Researcher: A lone cysteine among aromatic side chains marks this site on the target, a bacterial VOC family protein.

The target sequence is MFDNRKRYLKRGDTMLKSTVPYLFFNGQCKDALAFYSKVLNGEIKDTMTYGEANESVADDPNRIIHAQLEVDGNLFMLSDIPKDDDTMLQDRNVYICFRI

The starting minibinder, 81 residues long, is ELVIDFKDNGNPIFLQKNGVYIIKLMSKKGPFIVVLEIDKDAEYRIVEKTKDRIIREFRLGNLVIRITQEGSRVRVTIEEQ

In silico complex, binder last:
């Protein structure tokens, strides 16, 4: 029990392997990826749109359902919320992916 | 045992990509968004699917990750068996 950086813990052994920052956008994810890739010299990986995932919940199938950015070995994940809803994020767009 | 209960989460997004499962749970009343990535070695099944309730299980070693969707309510439990 010496690794207390993990968020979801079970009794006994560790169940949470790691965490990754997860950024949510309201349709601007592609622009954000391009911006952060340029500013941080990052590599864009594993981009998928809602259309490619066959998820019809999105207003625009070109919205990003999931993407990754790697900067100097550090991983970030990004996506668009499926619908144009400004109230969903309200200046709160940084969340956590819990890897199990 | 860990329990996360989203009483106003609409429809969760379940995605499989590059050998992992990505599950996104978004509360309508922010700021509570939870994203889970579950190892590709997890054994996935839908253990209940009715008009009223969908229960999904991911089994990974001794861990059982259960996601129960009922109406607009989603509950995530993580247990060691």
């Amino acid at each position: 029990m010496f690794d207390n950086r993990k968020r979801y813990l079970k009794r006994g052994d560790t169940m949470l392997k790691s965490t990754v920052p997860y950024l949510f956008f309201n349709g601007q994810c592609k622009d954000a990826l391009a911006f952060y890739s340029k500013v941080l010299n990052g590599e864009i990986k594993d981009t998928m749109t809602y259309g490619e995932a066959n998820e019809s919940v999105a207003d625009d199938p070109n919205r990003i359902i999931h993407a990754q950015l790697e900067v100097d070995g550090n991983l970030f994940m990004l996506s668009d919320i499926p619908k144009d809803d400004d109230t969903m994020l309200q200046d709160r767009n940084v969340y956590i992916c819990f890897r199990i | 045992e860990l329990v996360i209960d989203f009483k106003d989460n609409g429809n969760p997004i379940f995605l499989q990509k590059n050998g992992v499962y990505i599950i996104k749970l978004m509360s309508k009343k922010g700021p509570f968004i939870v994203v889970l990535e579950i190892d590709k070695d997890a054994e996935y099944r839908i253990v209940e699917k009715t008009k009223d309730r969908i229960i999904r299980e991911f089994r990974l070693g001794n861990l059982v990750i259960r996601i129960t969707q009922e109406g607009s309510r989603v509950r995530v439990t993580i247990e060691e068996q």

Modeller: Every structure and effect here is predicted, and none comes from measurement. The binder's fourth strand pairs with the target strand carrying that cysteine, C97. Replaced residues are always the binder's, and the partners they touch are the target's. Each round is compared with the baseline, the best design so far.

Researcher: I13 grazes Y50, I65 and P82 of the target, the binder's own I65 rests on I100, and E80 touches K10. Should I worry that I13->L, I65->R and E80->F might wreck binding?

Modeller: Yes, binding is predicted to worsen. No reliable pose emerges. A charge beside hydrophobic I100 could be costly, but the three effects cannot be separated.

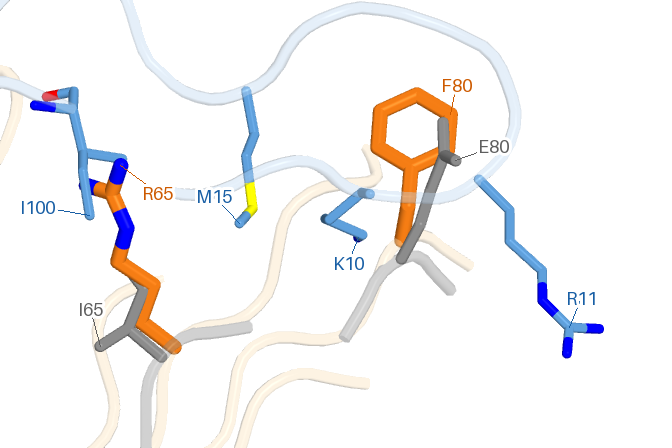
E80->F and I65->R are overlaid on the earlier pose near target K10, M15 and I100, with old side chains gray, new ones orange and target residues blue. Throughout, dashed lines are the polar contacts of just the one model drawn; the discussion ignores those that don't recur across predictions.

Researcher: Neither F32 nor N62 touches the target steadily. Would skipping F32->E with N62->D mean missing a better binder?

Modeller: Yes, the pair is predicted to bind better and enters the baseline. Neither new residue makes a steady contact. Binder I33 now reaches M88, but the contacts do not clearly explain the gain.

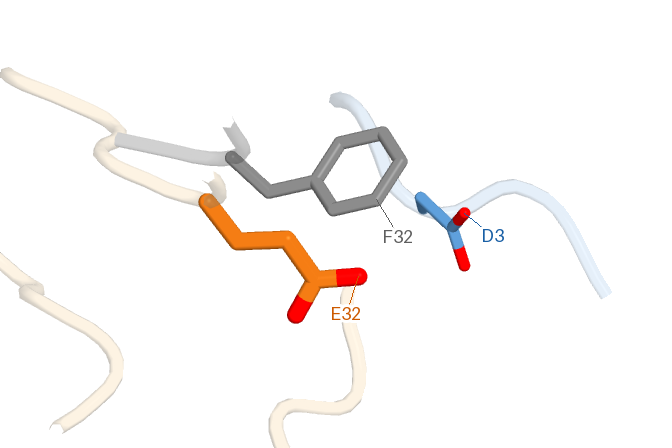
F32->E is shown with target D3.

Researcher: F14 brushes E55, and M26 lies against P82 and M88. Should F14->P with M26->Y be avoided?

Modeller: Yes, modelled binding drops. Y26 adds F24 and I81 to its partners, but P14 has none, and binder I13 and V34 lose target I65 and F98, respectively. Proline may distort the second strand.

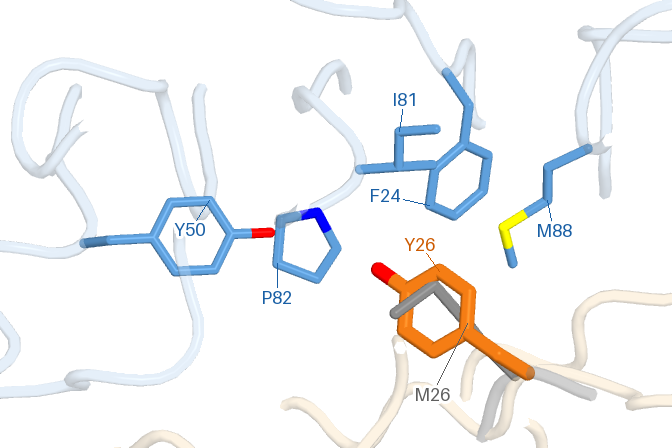
M26->Y is shown among target F24, I81, P82 and M88.

Researcher: E37 forms a salt bridge with R99 and backbone hydrogen bonds with F98 and I100, while I38 and L60 graze I100. Do E37->Q, I38->L and L60->R leave binding unchanged?

Modeller: No, predicted binding goes down. L38 sits against I100, but neutral Q37 loses the bridge, and binder D39 loses its backbone bond. R60 bonds to the I100 backbone yet approaches target K17, so charge repulsion may add to the cost.

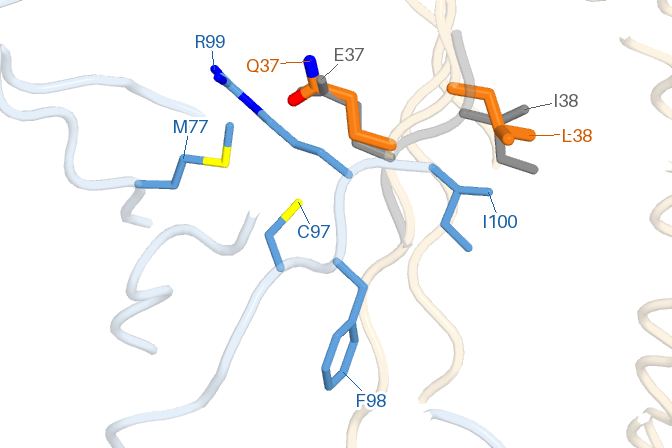
E37->Q and I38->L appear beside target F98, R99 and I100.

Researcher: Binder K17 contacts D46 and M48, and S27 skims M88. D39 bridges to target K17 and bonds to the I100 backbone. What is expected from K17->Y, S27->I and D39->Y?

Modeller: Probably greatly diminished binding. There is no dependable pose to inspect, though removing the charge at binder position 39 plausibly contributes.

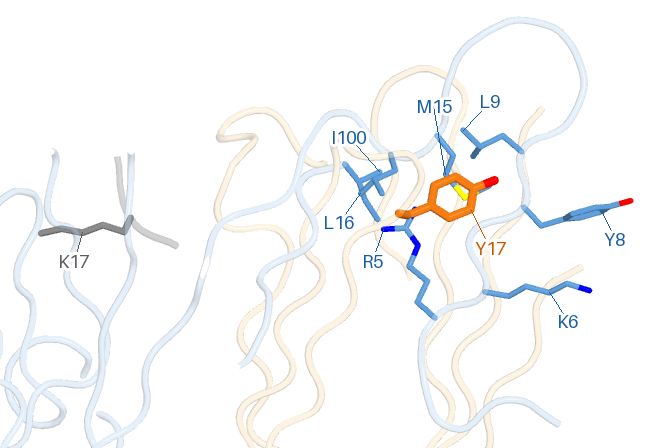
K17->Y is overlaid on the earlier pose, with target Y8, M15 and I100 among the residues drawn.

Researcher: V35 nestles against Y22, F24 and C97 and pairs with the F98 backbone. F14 and E80 only brush E55 and K10, respectively. Say what F14->K, V35->W and E80->W do to the interaction.

Modeller: They loosen it severely in the prediction, leaving the binder's placement uncertain. Tryptophan may be too large for the space valine fills.

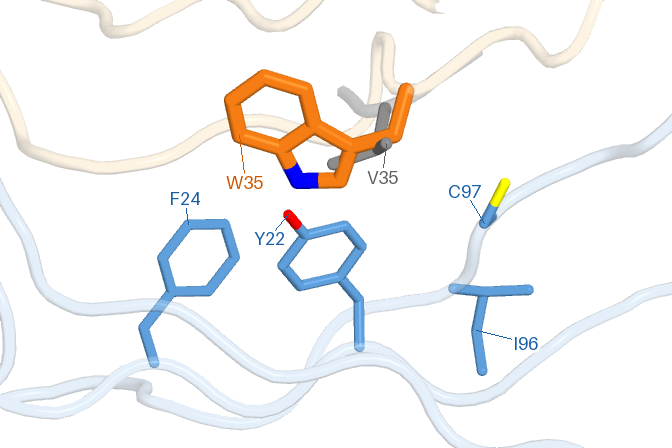
V35->W is shown with target Y22, F24 and C97.

Researcher: V35->P and E80->R alter that same valine and the glutamate near target K10. Should I be concerned?

Modeller: Yes, binding is predicted to worsen greatly, with no trustworthy pose. Proline lacks the backbone NH used in strand pairing, and arginine could repel target K10. Either might be responsible.

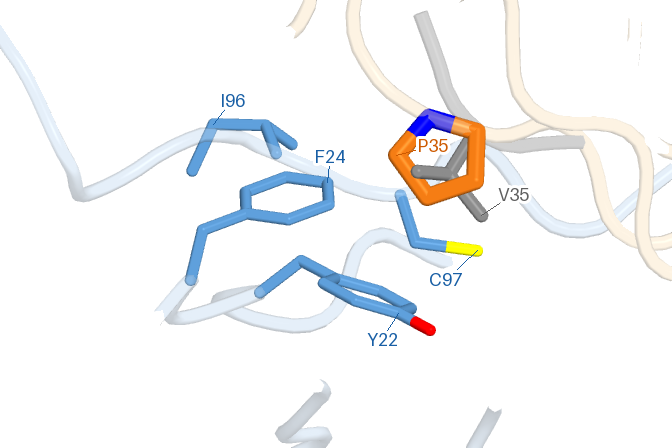
V35->P appears beside target Y22, F24 and C97.

Researcher: I4 has no steady partner, and F14 just reaches E55. I'm tempted to drop I4->V with F14->W. Would I miss a better binder?

Modeller: No, drop it, as computed binding declines. V4 stays out of contact and W14 still only grazes E55, so the contacts leave this unexplained.

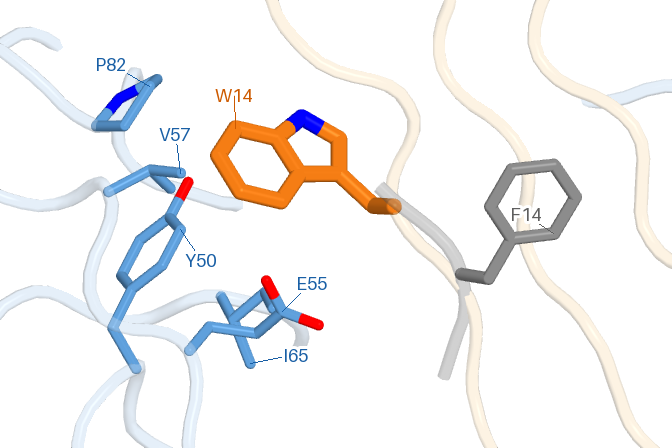
F14->W is shown with target Y50, E55 and I65.

Researcher: P31 leans on R92 and makes a backbone hydrogen bond to Y95, while E80 hardly meets K10. Should P31->K with E80->D be avoided?

Modeller: No, the pair boosts predicted binding and joins the baseline. K31 forms a salt bridge with D91 and a backbone bond to R92, and D80 bridges to K10. Binder K28 also engages D85 and M88, though M26 leaves P82. Complementary charges along the target's loops probably help.

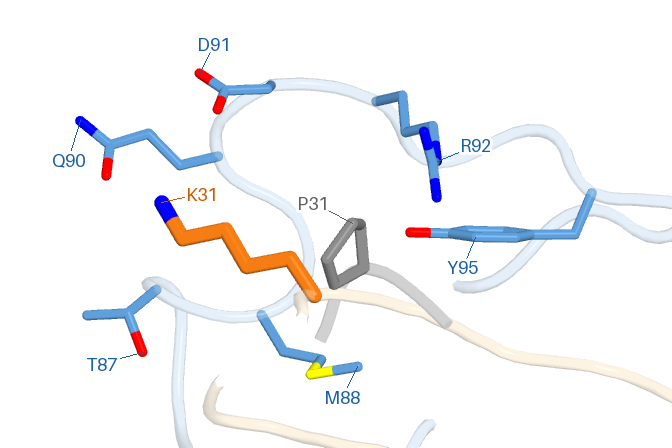
P31->K is shown near target D91, R92 and Y95.

Researcher: K24 lies on F24 and hydrogen bonds to Y22, S79 and the target's I65 backbone. F14 still brushes E55. Do F14->I and K24->R leave binding as it is?

Modeller: No, it is predicted to fall. R24 trades the Y22 bond for one to Y50, and I14 has no steady partner. Binder K28 and I33 both lose M88, and the bridge to D85 goes. The larger arginine may fit this polar niche less well, shifting its neighbours.

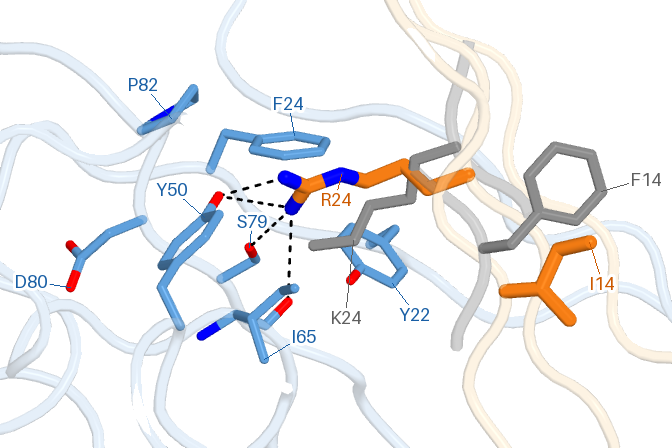
K24->R and F14->I appear with target Y22, F24, Y50 and S79.

Researcher: I22 rests against H66, and S27 skims M88. What is the expected outcome of I22->S with S27->H?

Modeller: Probably diminished binding. S22 loses H66, H27 adds nothing, and binder N18 and D80 let go of D46 and K10, respectively. Serine is likely too small and polar to cover the histidine ring.

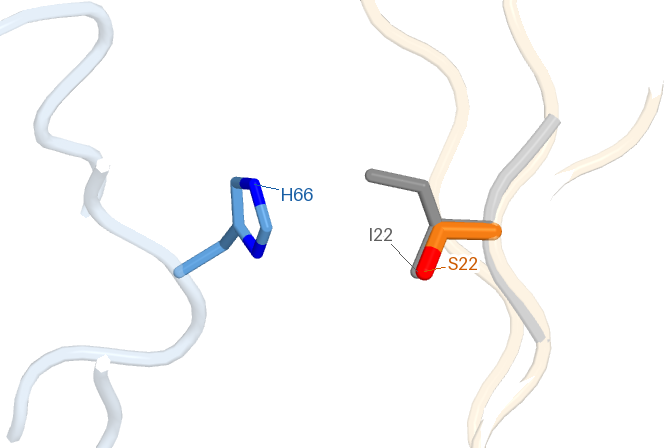
I22->S is shown beside target H66.

Researcher: Binder K17 lies along D46 and M48, and E37 pairs with the target strand while bridging to R99. Say what K17->R and E37->Y do to the interaction.

Modeller: They loosen the modelled interaction greatly. R17 gains a bridge to D46, and Y37 keeps the backbone bonds while adding M77 and C97. However, the bridges to R99 and K10 disappear. Both variants lacking E37 fare worse, suggesting its charge matters, though neither isolates it.

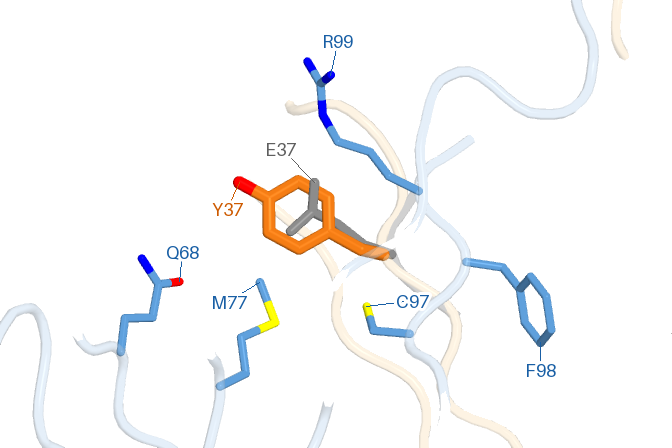
E37->Y is shown among target M77, C97 and R99.

Researcher: K28 bridges to D85 and touches M88, and I33 sits among F24, M88 and Y95. Should I worry about K28->N with I33->L?

Modeller: Yes, binding is predicted to be far worse. N28 loses both partners, L33 loses M88, and binder K31 and D80 lose their links to R92 and K10. The target loop around M88 may need lysine's reach and charge, isoleucine's shape, or both.

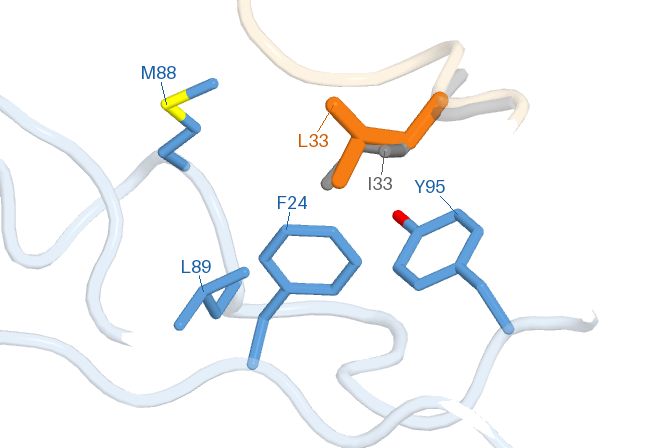
I33->L appears with target F24, M88 and Y95.

Researcher: I38 grazes I100, D39 holds target K17 and the I100 backbone, and I78 rests on M15. Would dropping I38->K, D39->Q and I78->F cost me a better binder?

Modeller: No, predicted binding declines steeply, and no pose is convincing. As with the earlier tyrosine, glutamine at 39 removes the charge facing target K17, but the other replacements could also contribute.

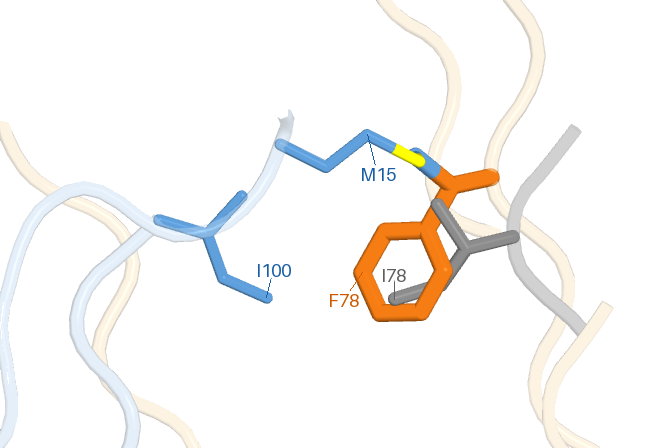
I78->F is shown with target M15 and I100.

Researcher: In this baseline E32 bridges to R92, and V35 still meets Y22, F24 and C97. Should E32->V with V35->Y be avoided?

Modeller: Yes, computed binding drops sharply, and the binder cannot be placed reliably. Valine cannot keep the salt bridge, and tyrosine may crowd the site as tryptophan might.

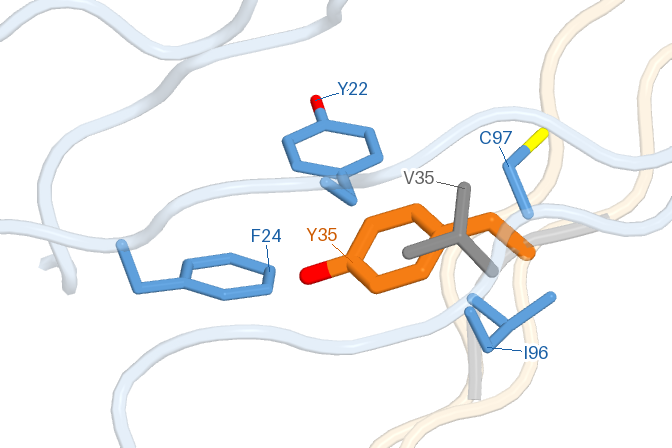
V35->Y is shown near target Y22, F24 and C97.

Researcher: Binder K17 touches D46 and M48, G30 has no steady partner, and V34 lies on F98. Do K17->F, G30->K and V34->F leave binding unchanged?

Modeller: No, predicted binding goes up, and all three are kept. F17 retains both partners and adds H66 and Q68, F34 stays on F98, and K30 makes no steady contact. Broader aromatic packing may outweigh the loss of binder L36's contact with F98 and D80's bridge to K10, though no single replacement can take the credit.

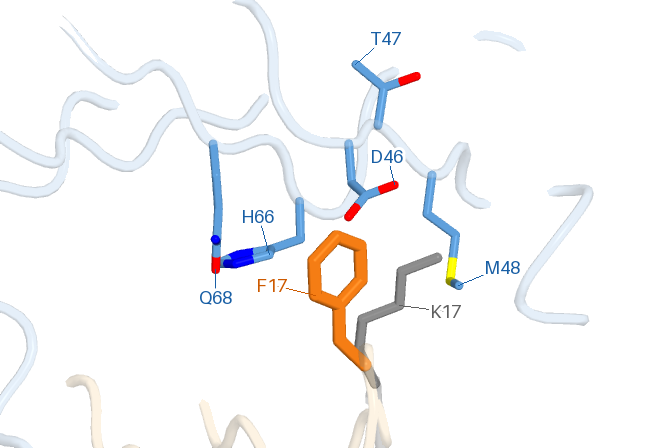
K17->F appears among target D46, M48, H66 and Q68.

Researcher: Which design is best overall?

Modeller: That last one, predicted to bind far better than the start, with a confidently modelled interface. It carries K17->F, G30->K, P31->K, F32->E, V34->F, N62->D and E80->D.

Its sequence is ELVIDFKDNGNPIFLQFNGVYIIKLMSKKKKEIFVLEIDKDAEYRIVEKTKDRIIREFRLGDLVIRITQEGSRVRVTIEDQ

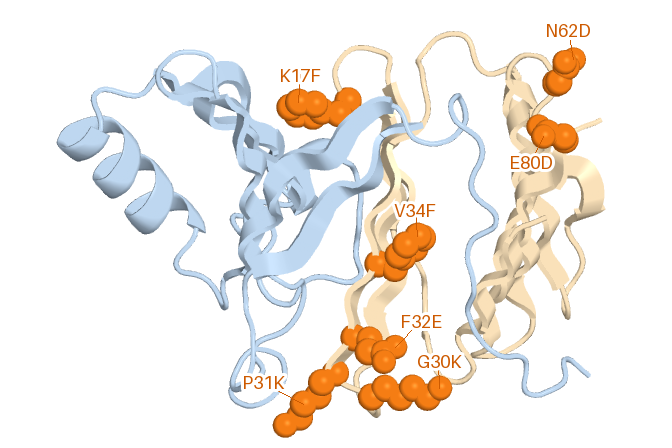
The final complex shows the target in pale blue and the binder in pale orange, with side chains that differ from the start as orange spheres.

Researcher: So what does this target want from a binder?

Modeller: The predictions favor a strand paired with target F98 and I100. It carries compact V35 against Y22, F24 and C97, with acidic E37 and D39 facing target R99 and K17. Around it, they favor hydrophobic binder residues: I33 on F24, M88 and Y95, F34 on F98, and F17 and I22 over H66. Lysine suits position 24, among hydrogen bond partners, and position 28, opposite target D85.

They disfavor bulky rings at binder position 35, proline at 14 or 35, a small polar residue at 22, and lost charges at 28, 37 or 39. Extra contacts alone do not ensure a predicted gain. Since every round combines replacements, each of these preferences remains an inference.